Editing a minibinder against a Ferrovibrio PAS domain-containing protein

The starting design is a helical minibinder of 63 residues: MSRRERERAFRAFLRDVKRLLKDFREEGSQTAHEELYQAAYDYDREMPDDDGLGIIILELLLA

Its target is a PAS domain-containing protein from Ferrovibrio, or possibly one domain of it: MSVSAQRQPAADRHPNLVRLDAVRAAARQARMRAFLDYYTSMHPAGRLPARGDFDPLHIPRLLPHLMLVDVDRSSTAGLRFRVRVAGEYVTAATLPALAGRWLDEIDPAEYDTAVMIAARRSVAESGLLDHGYGRSAARFRLDFANLEYAHCPLAEDGETVSHILSFYQSEAFLRAD

Co-folded model of the target and the binder:
Amino acid sequence: MSVSAQRQPAADRHPNLVRLDAVRAAARQARMRAFLDYYTSMHPAGRLPARGDFDPLHIPRLLPHLMLVDVDRSSTAGLRFRVRVAGEYVTAATLPALAGRWLDEIDPAEYDTAVMIAARRSVAESGLLDHGYGRSAARFRLDFANLEYAHCPLAEDGETVSHILSFYQSEAFLRAD
Amino acid sequence: MSRRERERAFRAFLRDVKRLLKDFREEGSQTAHEELYQAAYDYDREMPDDDGLGIIILELLLA
């Protein structure tokens, strides 16, 4: 039997679920693991989850760590991202108006918006979640120097990314002996 | 505040949100909409260690 079989089984797993298996195995922090377990639970086998598949009341204690953005595809200059919701853990209390703002219109002195946009463009273009460690994009949140993050795609039609659901968990900075 | 007191306050908040959200969605009640935000702000004021849990729940449910 050829590896290049002419048909895929109807139950083939979406590539994002395959990526999610690897990401879940690499996740370190308890809240991040809980978030990824929930995102996995709402993910259909053959397509991306829609915004309506996300029920915040399943994970209420994780919600302060979330950011939800819309992906706007109407501009000929490329993808744009608009913040719908951002939890207080993600933003400093001094920037409560992040909701409603376009990432490309946020003052780069407040946030490293180039990094925020690039990460989300990658997810929107690939349909695959991104996970890793890095410095917080919030320039005034120096306490977030070592942050575990995930950017998870949502697609209203199951294919074209329409929203990105992000989760953040700070790691305590521990010096090696 | 004890863990038990915090859980009771959270459950009371969620009960209020569910009731008011139903009134808002079914009847378009502007009073219910205003009371939703007040309930979220009151919860967050009482529970500062929850990092704005009240308002984020409300905004995700409305979004």
């Amino acid at each position: 039997m050829s590896v290049s079989a002419q048909r895929q089984p109807a139950a083939d797993r979406h590539p994002n679920l395959v990526r999610l298996d690897a990401v879940r195995a690499a996740a370190r922090q308890a809240r991040m693991r809980a978030f990824l377990d929930y995102y996995t639970s709402m993910h259909p086998a053959g397509r991306l989850p829609a915004r309506g598949d996300f029920d915040p009341l399943h994970i209420p204690r994780l919600l302060p760590h979330l950011m939800l953005v819309d992906v706007d595809r109407s501009s000929t200059a490329g993808l744009r991202f608009r913040v719908r919701v951002a939890g207080e853990y993600v933003t400093a209390a001094t920037l409560p108006a992040l909701a409603g703002r376009w990432l490309d219109e946020i003052d780069p002195a407040e946030y490293d918006t180039a990094v925020m946009i690039a990460a989300r463009r990658s997810v929107a273009e690939s349909g695959l979640l991104d996970h890793g460690y890095g410095r917080s994009a919030a320039r005034f949140r120096l306490d977030f120097a070592n942050l575990e993050y995930a950017h998870c795609p949502l697609a209203e039609d199951g294919e074209t990314v329409s929203h990105i659901l992000s989760f953040y968990q700070s790691e305590a900075f521990l010096r090696a002996d | 505040m004890s863990r038990r007191e915090r859980e009771r306050a959270f459950r009371a908040f969620l009960r209020d949100v569910k009731r008011l959200l139903k009134d808002f969605r079914e009847e378009g009640s502007q009073t219910a909409h205003e009371e939703l935000y007040q309930a979220a702000y009151d919860y967050d004021r009482e529970m500062p260690d929850d990092d704005g849990l009240g308002i984020i729940i409300l905004e995700l449910l409305l979004a």

The binder lays its third helix across a largely hydrophobic patch that includes target Pro56, Leu63, Pro64 and Val85. Its first helix sets Phe10 against target Pro60 and Arg61, and binder Glu7 and Asp50 form salt bridges with that arginine. All structures and outcomes here are computed, and none has been checked by experiment. Each step edits the parent, meaning the best design so far.

1. The binder's last residue, Ala63, only grazes target Arg51 and Val85. Does Ala63→Leu make a better or a worse binder? A better one, by prediction, and the edit is kept. Leucine rests against target Arg51 and Arg84, probably because it can reach the hydrocarbon stems of their side chains.

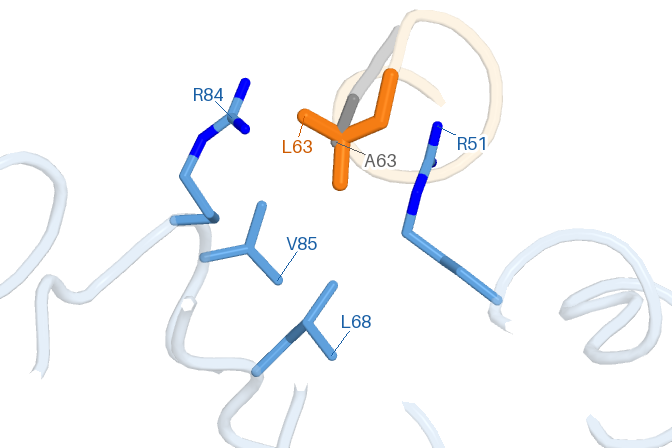
Ala63→Leu, with the old side chain in gray, the new one in orange, and target Arg51, Leu68, Arg84 and Val85 in blue. Each close-up shows one of several predicted models, with close polar atoms joined by dashes; some don't hold up in repeat predictions, and the text doesn't count them.

2. Binder Ile56, in the third helix, lies against target Leu63 and Val85. Should Ile56→His bind worse than the parent? Yes, it is predicted to be far worse, and the parent stays. No reliable bound arrangement emerges, which suggests that a polar ring fits this greasy spot poorly.

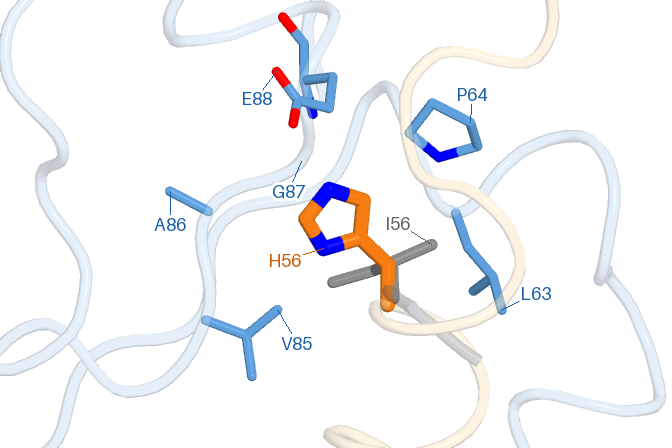
Ile56→His near target Leu63, Pro64 and Val85.

3. One turn earlier, binder Leu53 touches target Arg61 and Pro64. Does Leu53→Val leave affinity intact? No, predicted affinity drops, so leucine remains. Valine holds on to target Pro64 but loses Arg61, perhaps for want of leucine's reach and shape.

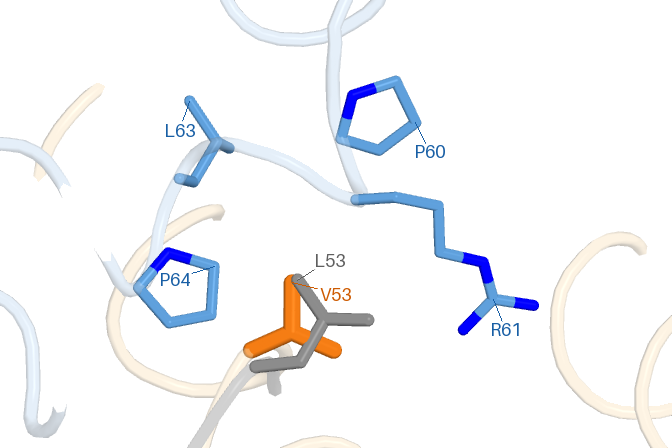
Leu53→Val beside target Pro60, Arg61 and Pro64.

4. Binder Leu63 now leans on target Arg51 and Arg84. What should we expect from Leu63→Asp? Binding is likely comparable, and the parent is retained. Aspartate forms salt bridges with both arginines, while binder Glu59 picks up target Val85. Charge pairing seems to serve about as well as nonpolar contact here.

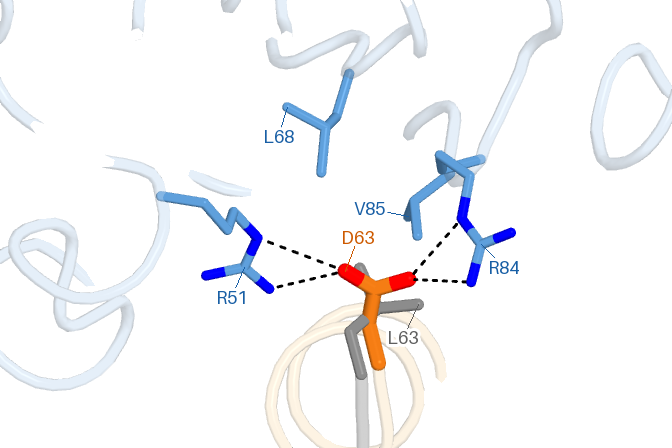
Leu63→Asp with target Arg51 and Arg84.

5. In the binder's first helix, Phe10 meets target Pro60 and Arg61, and Lys18 meets target Leu57. Does Phe10→Leu + Lys18→Arg hurt binding? No, it is predicted to help, and both edits carry forward. Each new side chain keeps the old partners. Binder Leu14 and Leu53 gain contact with target Pro60, although binder Gly52 loses its backbone hydrogen bond to target Glu88 and binder Arg6 nears the like-charged target Arg61. The helices may settle more snugly around the proline, but neither edit can be credited alone.

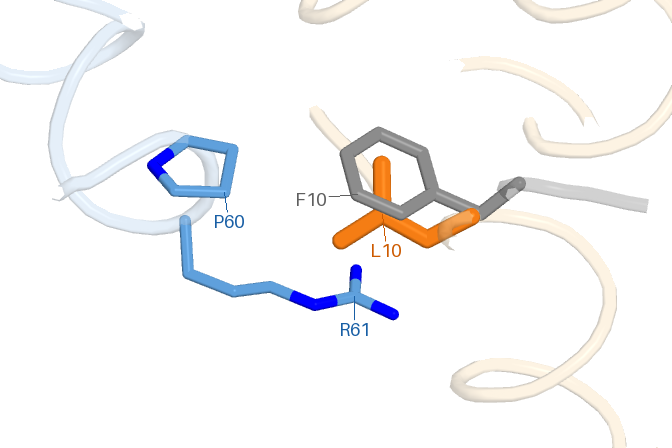
Phe10→Leu next to target Pro60 and Arg61.

6. Binder Leu10 sits on target Pro60 and Arg61, while Asp49, in a binder loop, has no lasting contact with the target. Is the binder better or worse with Leu10→Ile + Asp49→Phe? Far worse, as modelled, and the pair is dropped. Isoleucine keeps the same partners and phenylalanine finds none, while binder Asp50 loses its salt bridge to target Arg61 and binder Arg6 moves away from that residue. The lost bridge may matter, but the contacts do not fully explain so large a fall.

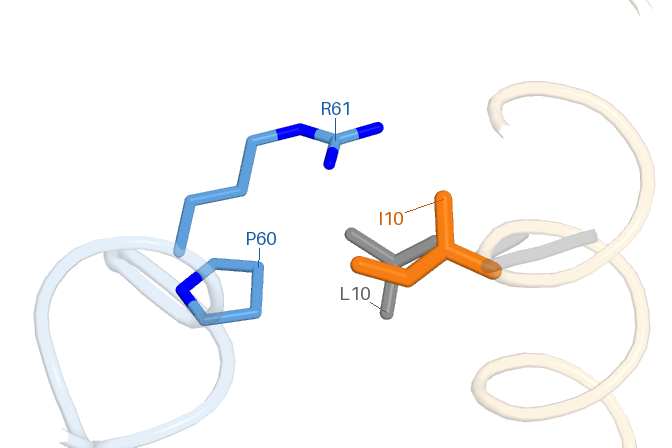
Leu10→Ile with target Pro60 and Arg61.

7. Binder Ile56 currently touches target Leu63, Val85 and Gly87. Would Ile56→Gly bind worse than the parent? Yes, far worse in the prediction, so isoleucine stays. The complex can no longer be modelled with confidence. Glycine removes the hydrophobic side chain and may also loosen the helix.

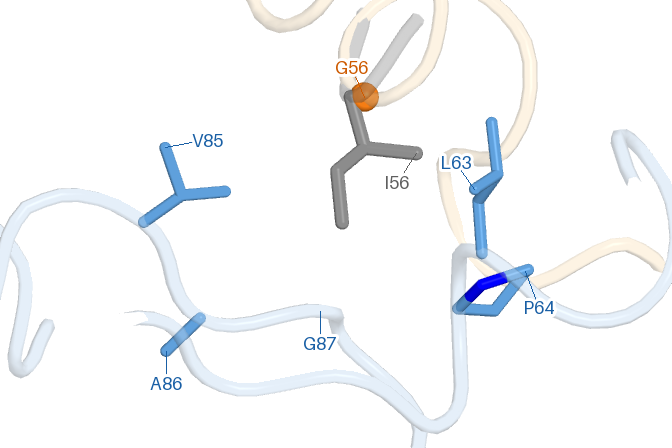
Ile56→Gly, laid onto the parent's pose, near target Leu63, Val85 and Gly87.

8. Next door, binder Ile57 contacts target Leu63. Does Ile57→Thr leave affinity where it is? No, predicted affinity increases, and this becomes the parent. Threonine still touches target Leu63, and binder Ile56 gains target Pro64. A smaller side chain may let the helix seat itself better.

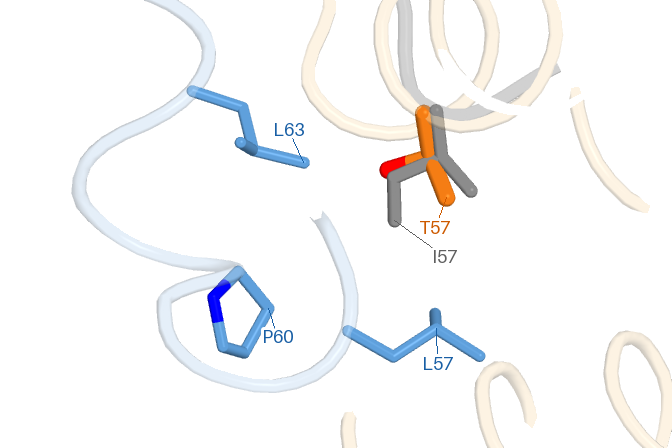
Ile57→Thr among target Leu57, Pro60 and Leu63.

9. Binder Glu7 pairs its charge with target Arg61, and binder Leu53 rests on target Pro60 and Pro64. What is the expected outcome of Glu7→Met + Leu53→Asn? Binding is likely to be severely impaired, and the parent stands. No dependable placement is found. Losing a salt bridge and making a hydrophobic contact polar could both contribute, and their shares cannot be separated.

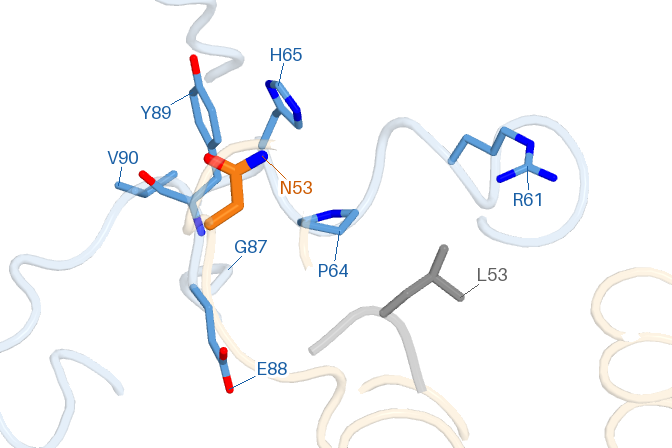
Leu53→Asn, overlaid on the parent's pose, with target Arg61, Pro64 and Glu88.

10. Return to binder Leu10, lying against target Pro60 and Arg61. Does Leu10→Asn hurt binding? Yes, predicted binding suffers greatly, and the edit is discarded. Asparagine only brushes target Arg61, binder Glu7 loses its salt bridge, and binder Leu53 leaves target Pro60. A well-fitting nonpolar side chain here appears to support the contacts around it.

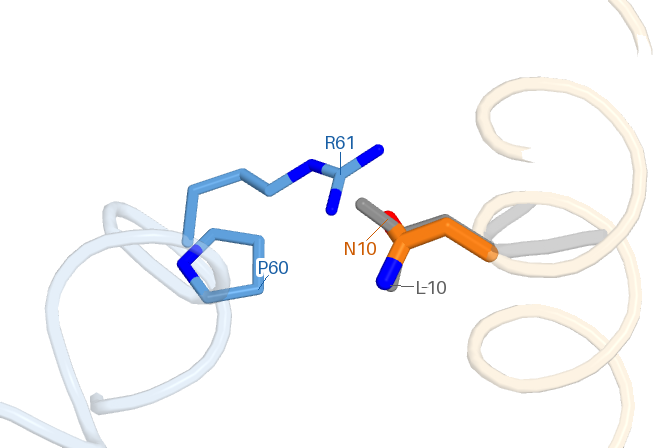
Leu10→Asn beside target Pro60 and Arg61.

11. Binder Leu53 touches target Pro60 and Pro64, and binder Leu63 touches target Arg51, Arg84 and Val85. Does Leu53→Ile + Leu63→Tyr give a better or a worse binder? A worse one, by prediction, so both leucines remain. Isoleucine trades target Pro60 for Arg61, while tyrosine trades target Val85 for Leu68 and a hydrogen bond to target Asp70. Binder Ile56 shifts from target Pro64 to Gly87, and binder Leu60 gains a backbone hydrogen bond to target Arg51. Poorer packing on the prolines may outweigh the new bonds, though neither edit is tested alone.

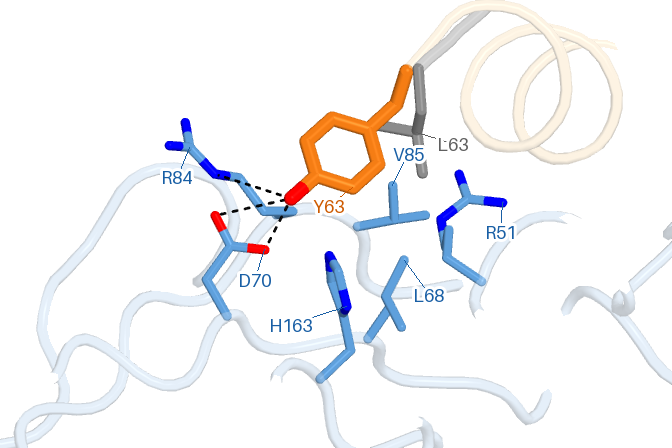
Leu63→Tyr with target Arg51, Leu68, Asp70 and Arg84.

12. Binder Arg6 makes only glancing contact with target Arg61. Should Arg6→Gln bind worse than the parent? No, it is computed to bind about the same, and is not adopted. Glutamine is just as marginal, and binder Ile56 adds target Gly87. Any repulsion between the arginines apparently costs little.

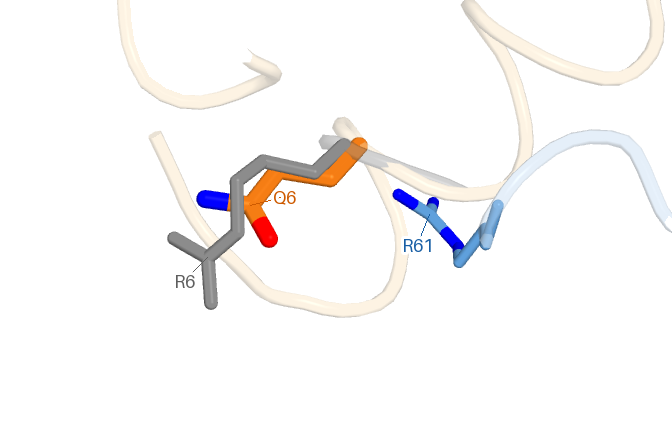
Arg6→Gln near target Arg61.

13. Binder Leu14, in the first helix, rests on target Pro60. Does Leu14→Val leave affinity intact? Yes, predicted affinity holds, and the parent is unchanged. Valine touches target Leu57 and Pro60, and binder Val17 also reaches that leucine. The added contacts bring no clear gain, suggesting a tolerant position.

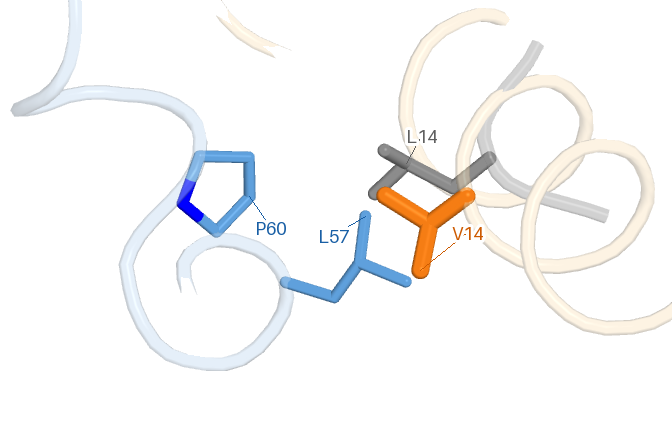
Leu14→Val with target Leu57 and Pro60.

14. With binder Arg6 skimming target Arg61 and binder Leu14 on target Pro60, what should come of Arg6→Met + Leu14→Ile? Binding is likely comparable, and neither edit is kept. Methionine stays peripheral, binder Ile14 and Val17 gain target Leu57, and binder Glu7 loses its salt bridge. These changes may offset one another, or each may be small.

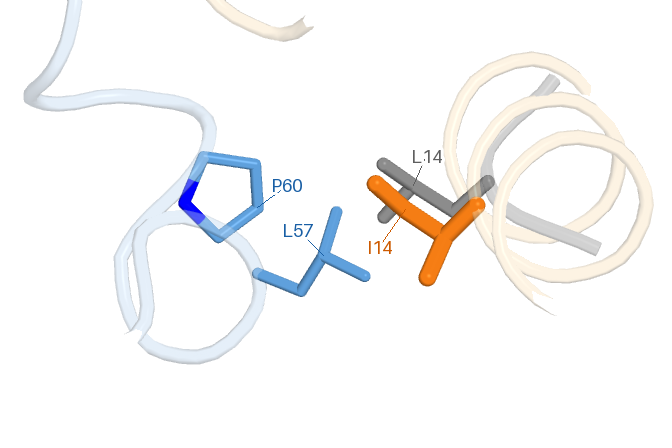
Leu14→Ile beside target Leu57 and Pro60.

15. Binder Asp51, in the loop before the third helix, lies against target Pro64. Does Asp51→Gly hurt binding? No, modelled binding is essentially unchanged, and the parent stays. Glycine lightly meets target Pro64, Glu88 and Tyr89. Binder Asp49 gains a backbone hydrogen bond to target Tyr89, while binder Ile56 loses target Pro64. The loop seems able to adjust without this side chain.

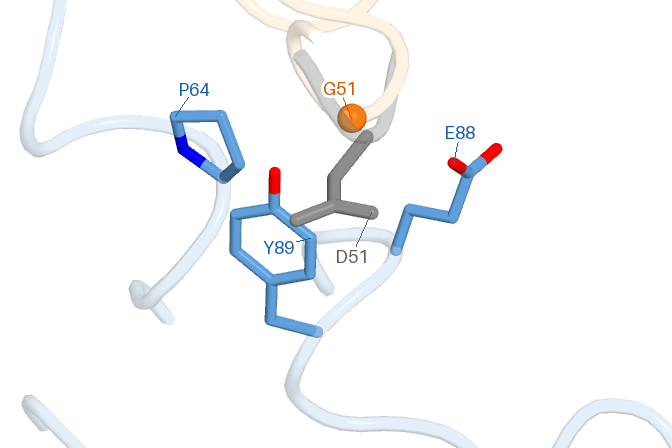
Asp51→Gly near target Pro64, Glu88 and Tyr89.

16. Binder Asp50 now hardly reaches target Arg61 and Pro64, whereas binder Leu53 sits on target Pro60 and Pro64. Is Asp50→Ile + Leu53→Tyr a change for better or worse? The prediction is far worse, and the pair is set aside. No convincing complex results. Tyrosine may be too bulky for the space by the prolines, but the loop edit could also be responsible.

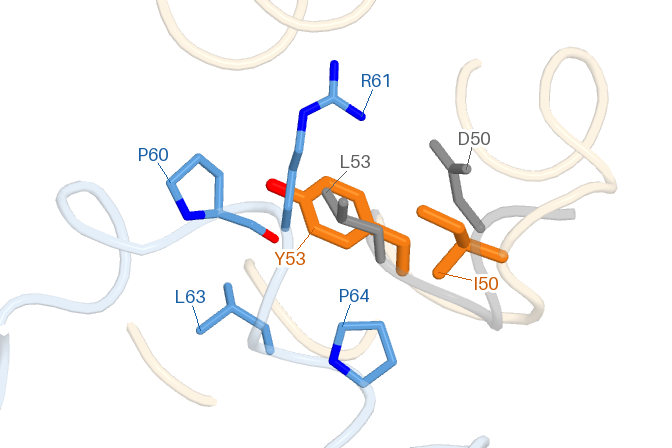
Asp50→Ile + Leu53→Tyr with target Pro60, Arg61, Leu63 and Pro64.

17. Binder Ile56 nestles against target Leu63, Pro64 and Val85. Should Ile56→Val bind worse than the parent? No, it is expected to bind about as well, and isoleucine is retained. Valine loses target Val85 but keeps the other partners. Unlike histidine or glycine, it offers a branched aliphatic surface, which is probably what this spot needs.

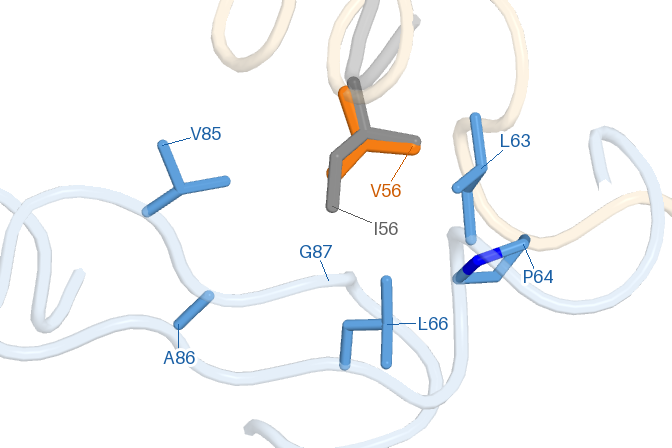
Ile56→Val among target Leu63, Pro64 and Val85.

The best design carries Phe10→Leu + Lys18→Arg + Ile57→Thr + Ala63→Leu. Its interface is modelled with confidence, and it is predicted to bind far better than the start: MSRRERERALRAFLRDVRRLLKDFREEGSQTAHEELYQAAYDYDREMPDDDGLGIITLELLLL

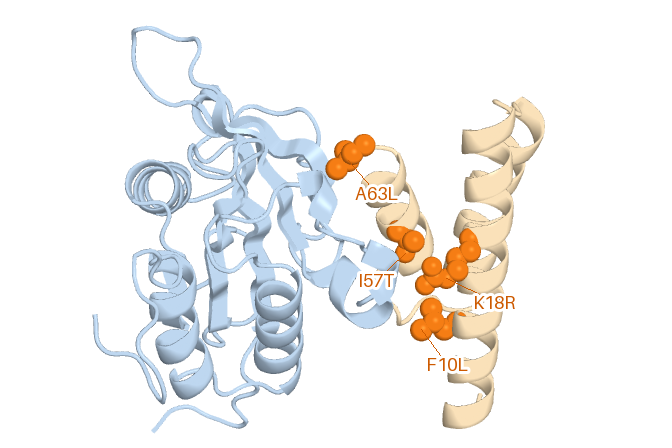
The final complex, with the target in pale blue, the binder in pale orange and the side chains that differ from the start as orange spheres.

What, then, does this target want? The predictions favor medium-sized aliphatic side chains over target Pro60, Leu63, Pro64 and Val85. On the binder, that means leucine at 10, leucine at 53, where even valine falls short, and isoleucine or valine at 56, with threonine preferred to isoleucine at 57. Binder Leu60 and Leu61 extend this surface over target Pro56 and its neighbors, though no edit tests them.

Around that core, the favored design pairs binder Glu7 with target Arg61 and rests binder Arg18 on target Leu57. Binder position 63 does well with either leucine or aspartate reaching target Arg51 and Arg84, while binder positions 6, 14 and 51 tolerate the replacements tried. The predictions argue against polar side chains at binder positions 10 and 56, against glycine at 56 and, less certainly because those edits come in pairs, against polar or bulky residues at 53.